# A nanobody against CutC, swap by swap

The surface covered by our nanobody was a helix, a neighbouring strand and the loops around them: a hydrophobic patch with charged edges. It belonged to the copper homeostasis protein CutC homolog of Fructilactobacillus lindneri. Every structure and binding effect here was predicted by computer, and none was measured.

Target sequence: MSFIEPLIDCFSALPSAAGTTKMRVAIANNKMTPSRGLIAEATKYVHEKQKSLDVWINANQDTSVFNDSEIKIMEDDLFQCQELGVDGVLIGATTKDHQIDKEAMQILIGASAGMEIFFTSF

Starting nanobody: QVQLVETGGGLVQAGGSLRLSCATSGFTFDDYLLGWYRQAPGKERELVASIFSGDTTNYADSVKGRFTISRDNAKNTISLEMNSLKPDDTAVYYCNIQSVVDPGDRNWGQGTQVTVSS

Residues were numbered sequentially along each chain, without an antibody scheme. Each mutant was built on the best design so far, which I'll call the template.

## T to V at position 56, D to M at position 105

Binder T56, in CDR2, rested against target I109, while binder D105, in CDR3, only grazed the target. Predicted binding was improved, and this mutant became the template.

V56 touched target Q106 as well as I109, and binder D30 gained a salt bridge to target K102. The methionine found no lasting partner. Trading a hydroxyl for a methyl probably suited the helix, though neither swap was tested alone.

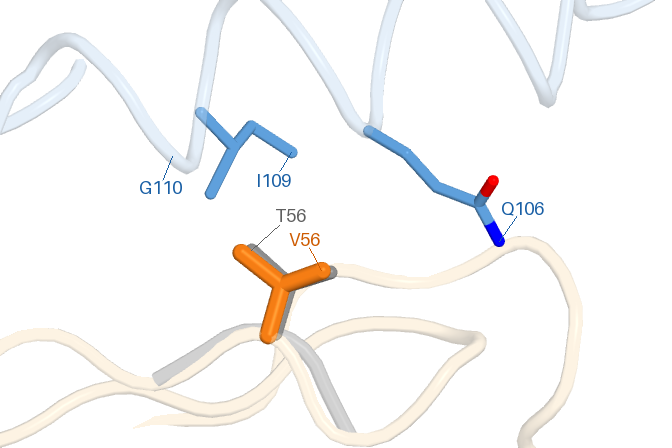
T to V at position 56 beside target Q106 and I109, with the old side chain gray, the new orange and the target blue. These views use one predicted model apiece and draw its polar contacts as dashes; a bond that most other predictions lack is treated as absent in the text.

## F to L at position 52, V to M at position 100, R to G at position 106

Binder F52, in CDR2, covered target I100, K102, M105, Q106 and I109. In CDR3, V100 met target I100, M105 and F119, and R106 paired with target E116.

The modelled interface deteriorated sharply, and no reliable pose emerged. Losing the aromatic ring was one plausible cause among three changes.

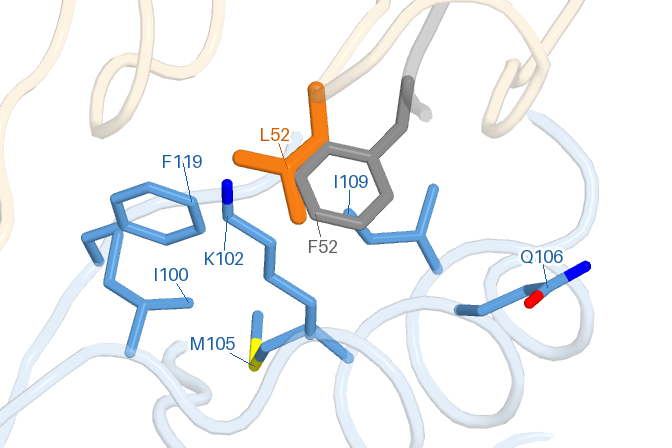
F to L at position 52, near target M105, Q106 and I109.

## F to N at position 52, N to S at position 58

While F52 lay on the helix, its CDR2 neighbour N58 hydrogen-bonded to the target backbone at I109 and A113. This mutant was predicted to bind far worse and could not be placed with confidence. A small amide presumably covered hydrophobic surface poorly, and serine may have been too short to reach the backbone.

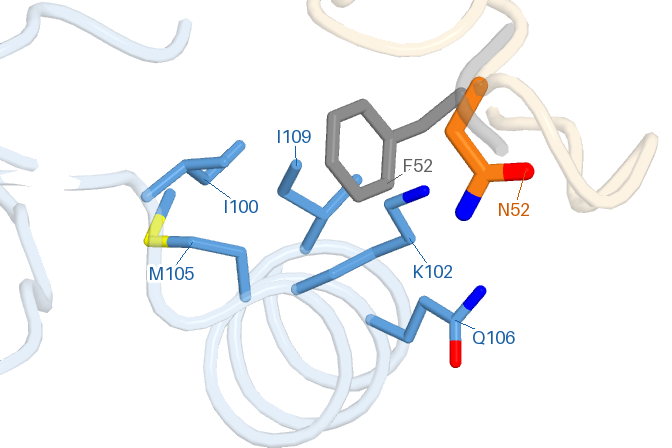
F to N at position 52, overlaid on the template's pose near target M105 and I109.

## S to N at position 53, S to L at position 99, P to S at position 103

Binder S53, in CDR2, hydrogen-bonded to target Q106. In CDR3, S99 brushed target F119, and P103 lay along target F119, T120 and S121.

The combination was computed to be strongly unfavorable. With no trustworthy pose, I could only suspect disturbed hydrogen bonding or a looser CDR3.

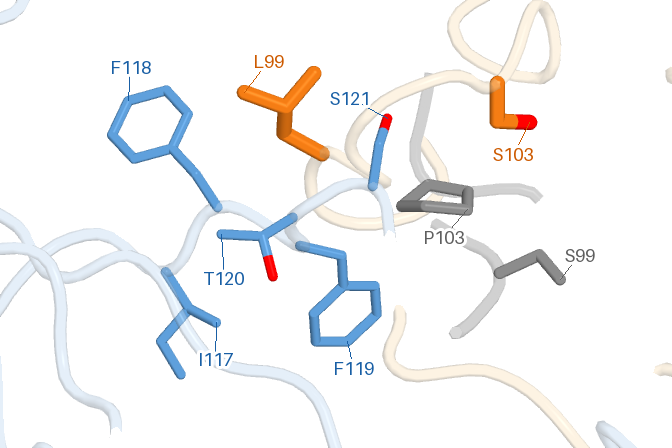
S to L at position 99 and P to S at position 103, overlaid on the template's pose near target F119.

## V to I at position 56, S to G at position 99

Binder V56 touched target Q106 and I109, whereas S99 hardly reached target F119. Predicted binding was greatly reduced.

I56 kept only Q106. The binder also lost D30's salt bridge, S53's backbone hydrogen bond and L33's contact with target I109. Extra bulk may have nudged CDR2, or glycine may have made CDR3 too flexible.

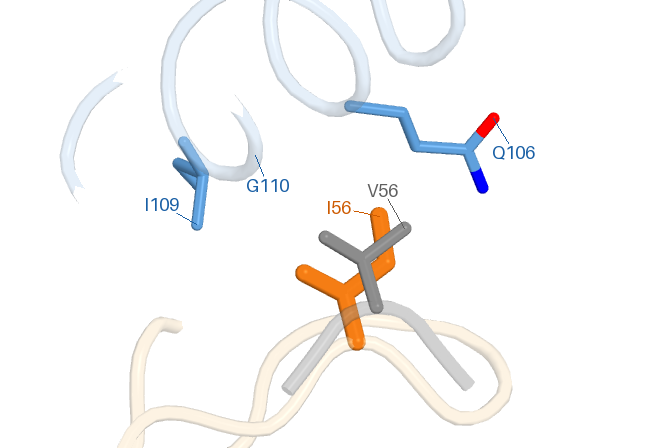
V to I at position 56, beside target Q106 and I109.

## V to G at position 56, S to R at position 99, R to K at position 106

Binder V56 sat on the helix, S99 was nearly free of the target, and R106 engaged target E116 and F118. These swaps were predicted to be very harmful, leaving the binding geometry uncertain. Lysine preserved the charge, so lost valine packing or a crowded arginine seemed likelier causes.

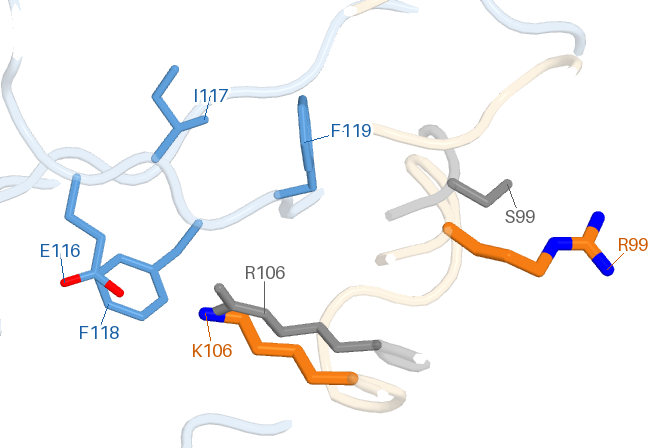
R to K at position 106 and S to R at position 99, near target E116 and F119.

## L to W at position 33, S to D at position 53, Q to M at position 98

Binder L33, in CDR1, nestled among target I109, I117 and F119. S53 bonded to target Q106, and Q98, in CDR3, to the backbone of target I117.

The mutant was predicted to bind much worse, with no convincing placement. Tryptophan may have overfilled the site, and methionine lacked glutamine's hydrogen-bonding amide.

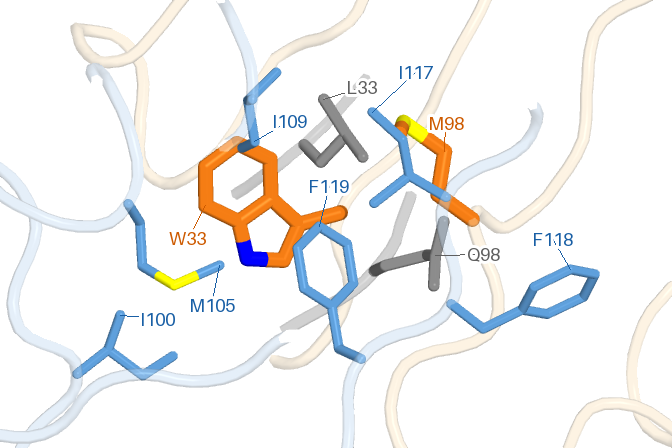
L to W at position 33 and Q to M at position 98, near target I109, I117 and F119.

## F to R at position 52, S to N at position 99

Recall that binder F52 covered target I100, M105 and I109, while S99 skimmed target F119. Here the modelled interface deteriorated severely, and no dependable pose remained. Burying a charge on that patch was probably costly. Leucine, asparagine and arginine at position 52 had all accompanied large predicted losses, always alongside other swaps.

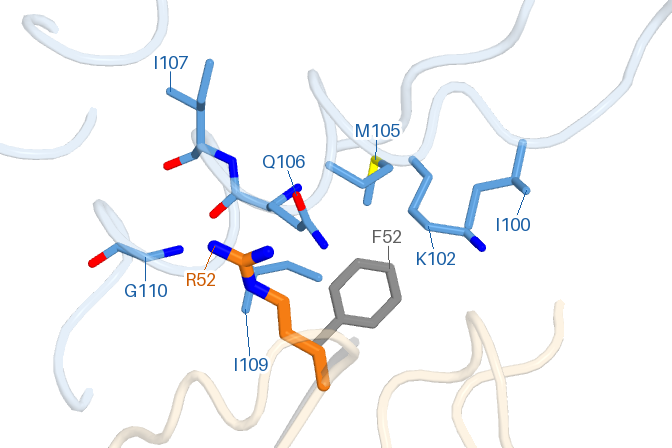
F to R at position 52, overlaid on the template's pose near target I100, M105 and I109.

## G to N at position 54, N to S at position 58

In CDR2, G54 grazed target Q106, and N58 held the target backbone at I109 and A113. The pair was computed to be highly unfavorable.

N54 made no steady contact, S58 merely brushed target G114, and S53 lost its hydrogen bonds to target Q106. Serine apparently lacked the reach, and replacing glycine may have distorted the CDR2 turn.

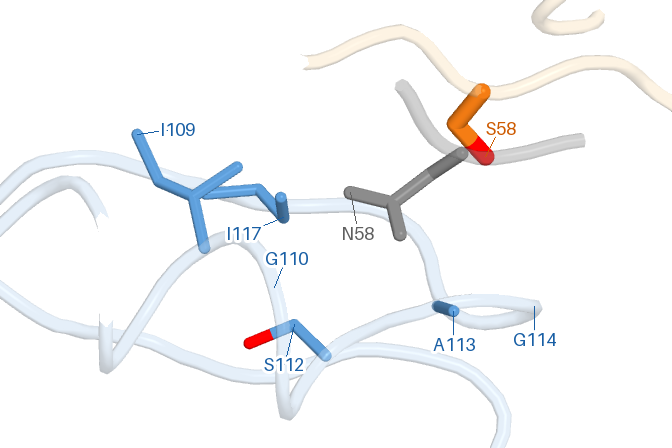
N to S at position 58, beside target I109, A113 and G114.

## V to P at position 100, V to T at position 101, G to S at position 104

In CDR3, V100 touched target I100, M105 and F119, V101 touched target Q99 and I100, and G104 had no stable partner. Predicted binding was greatly improved, and all three swaps entered the template.

P100 met target I100, F119 and F122, T101 let go, and S104 grazed target I4. Binder F52 reached target F119, N58 exchanged a backbone bond at target I109 for one at G114, and D31's salt bridge to target K102 became simple packing. Proline may have stiffened the loop in a useful shape, although its effect was not isolated.

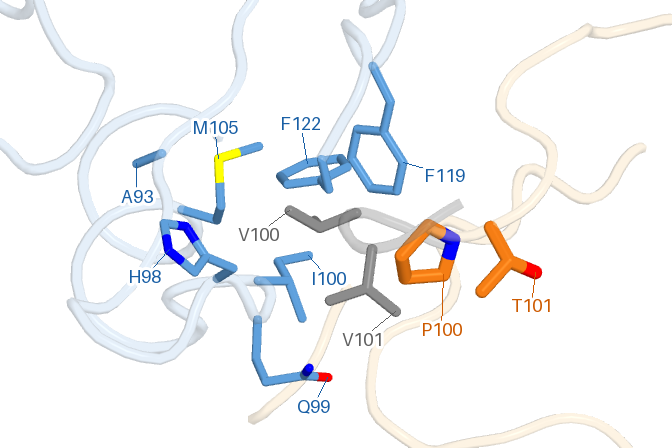
V to P at position 100 and V to T at position 101, near target I100, F119 and F122.

## S to Y at position 53, N to D at position 58

Binder S53 bonded to target Q106, and N58 now bonded to the backbone of target A113, G114 and M115. Against the new template, this mutant was predicted to bind far worse.

Y53 leaned on target K102 but kept only the backbone bond to Q106. D58 lost the bond to target M115. Aspartate's side chain cannot donate a hydrogen bond as asparagine's does, which probably mattered beside backbone carbonyls.

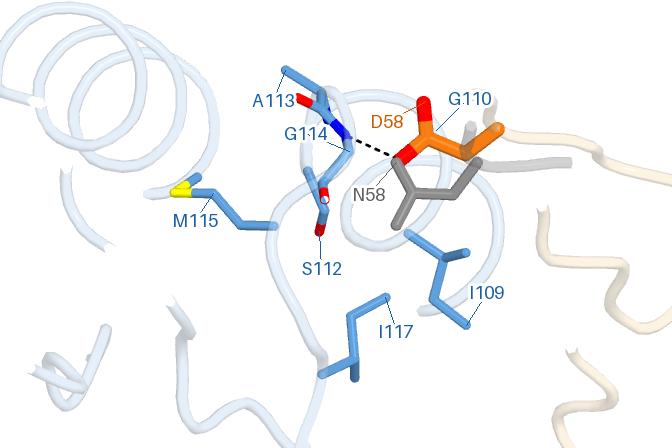
N to D at position 58, beside target A113, G114 and M115.

## V to Y at position 56, Q to V at position 98

Binder V56 rested on target Q106 and I109, and Q98 bonded to the backbone of target I117 and F119. The modelled interface deteriorated greatly.

The pose shifted, with Y56 against target K102, E103 and Q106. V98 still touched target F119, without the hydrogen bonds. The large ring may have displaced a binder that had also lost its hold on the strand.

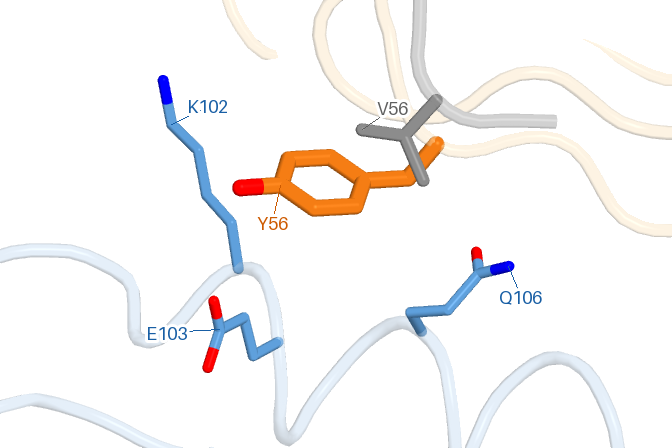
V to Y at position 56 near target K102, E103 and Q106, with the template overlaid on the new pose.

## S to V at position 53, V to T at position 56, P to V at position 100

Binder S53 and V56 shared target Q106, while P100 touched target I100, F119 and F122. The trio was predicted to be strongly harmful.

V53 lacked serine's side-chain hydrogen bond, T56 touched only target I109, and V100 traded target F122 for M105. Two swaps restored starting residues, plausibly undoing earlier gains.

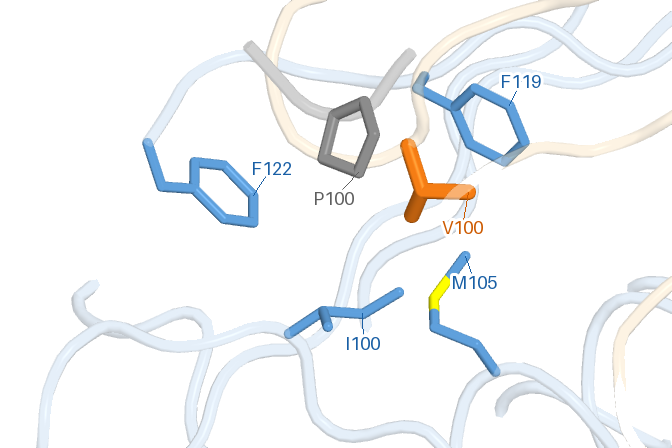
P to V at position 100, near target I100, M105, F119 and F122.

## N to D at position 58, P to T at position 100

Binder N58 gripped the target loop from A113 to M115, and P100 reached target F122. Predicted binding was sharply reduced.

D58 bonded only to target G114, T100 missed F122, and binder D30 lost its salt bridge as D31 regained one. Both the amide and the proline ring may have been missed.

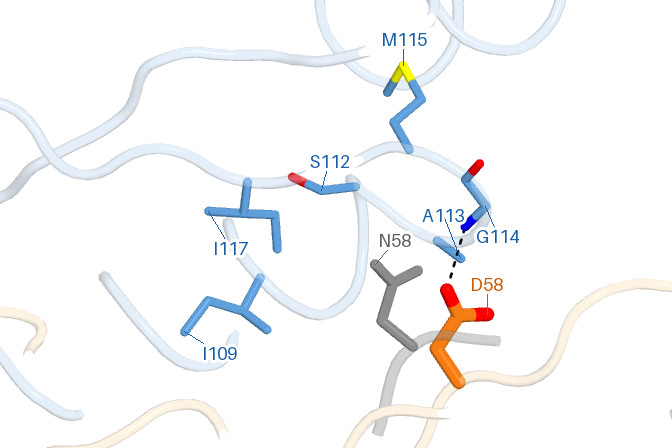
N to D at position 58, near target A113, G114 and M115.

## S to N at position 99, R to N at position 106

Binder S99 lightly touched target F119, and R106 had no persistent contact in this template. The pair was computed to be unfavorable.

N99 still grazed F119, and N106 grazed target S2. Elsewhere, binder F52 lost target F119 and N58 lost target I117. Contacts at the swapped positions did not explain the result.

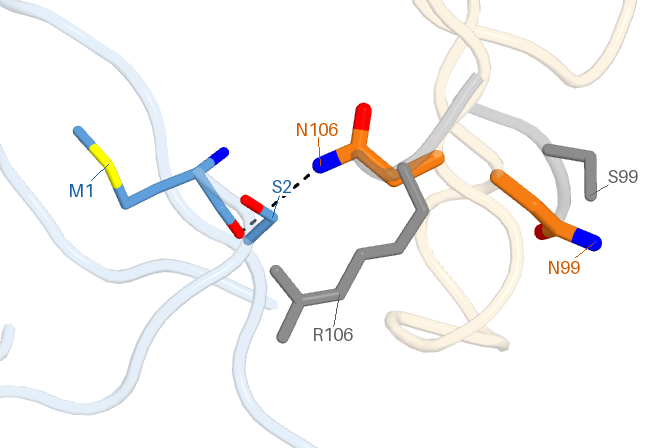
R to N at position 106 and S to N at position 99, with target M1 and S2 and the template overlaid on the new pose.

## S to N at position 50, P to I at position 103

Binder S50, in CDR2, just reached target I117, and P103 rested on target F119. The modelled interface improved, making this mutant the template.

N50 remained marginal, while I103 spread across target F119, T120 and F122, although binder F52 lost F119. The larger hydrophobic side chain likely suited those aromatic rings, but an indirect contribution from N50 remained possible.

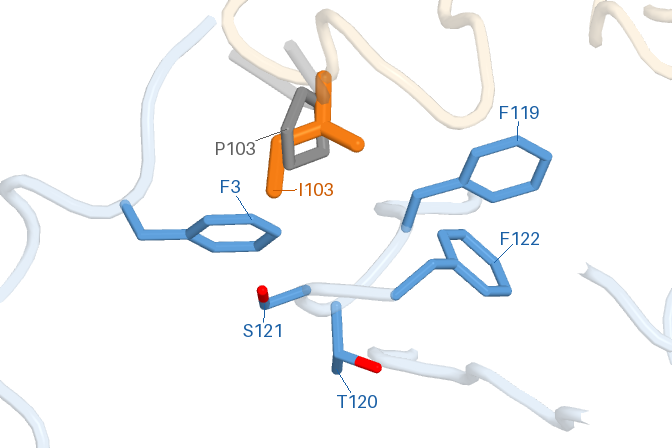
P to I at position 103, beside target F119, T120 and F122.

## D to E at position 31, L to Q at position 33

In CDR1, D31 lay against target I100 and K102, and L33 against target I109, I117 and F119. This mutant was predicted to bind much worse, and its pose was unresolved. A polar amide in that hydrophobic cluster was the likelier problem.

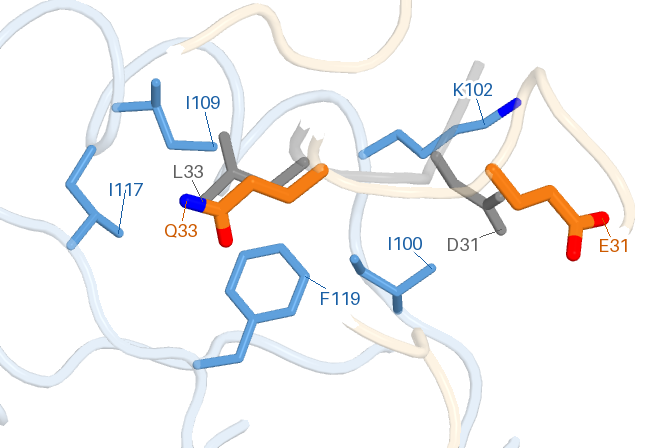
L to Q at position 33 and D to E at position 31, overlaid on the template's pose near target K102 and I117.

## L to V at position 33, S to N at position 53, Y to L at position 59

Binder L33 occupied the same cluster, S53 bonded to target Q106, and Y59, in CDR2, skirted target A113 and G114. The swaps were predicted to be very harmful, yielding no credible pose. Valine may have been too short to span helix and strand, consistent with a site that fitted leucine closely.

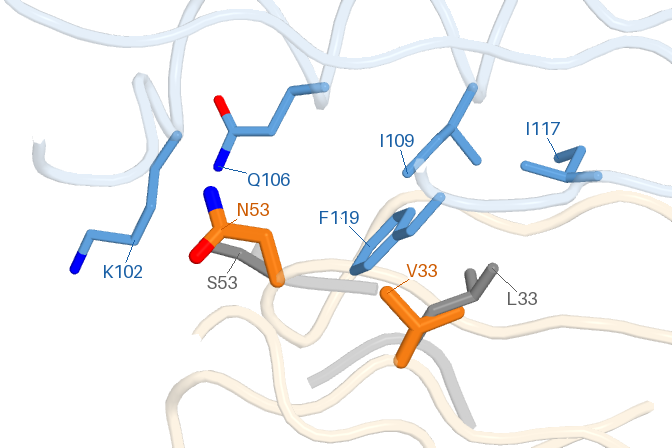
L to V at position 33 and S to N at position 53, overlaid on the template's pose near target Q106, I109 and I117.

## The swaps carried forward

The best design overall was the last template, predicted to bind far better than the start, with a confidently modelled interface. Its new residues were N50, V56, P100, T101, I103, S104 and M105.

Final nanobody: QVQLVETGGGLVQAGGSLRLSCATSGFTFDDYLLGWYRQAPGKERELVANIFSGDVTNYADSVKGRFTISRDNAKNTISLEMNSLKPDDTAVYYCNIQSPTDISMRNWGQGTQVTVSS

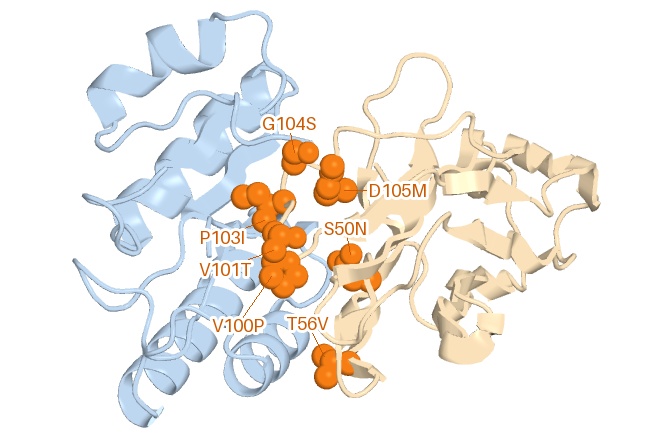
The final complex, with the target pale blue, the binder pale orange and side chains changed from the start as orange spheres.

So what did this target want? The predictions favored closely fitted hydrophobic side chains on the binder: leucine at 33 between helix and strand, phenylalanine at 52 and valine at 56 on the helix, proline at 100 against target I100, and isoleucine at 103 against target F119 and F122.

Around that core, they favored neutral hydrogen-bonding groups: serine at 53 for target Q106, asparagine at 58 for the loop backbone, and glutamine at 98 for the strand backbone. At the edge, binder D30 paired with target K102.

They disfavored polar or charged residues in the core, size changes at 33 and 56, serine or aspartate at 58, and replacing serine at 53 or 99. Because the swaps always came in groups, each of these preferences remained an inference.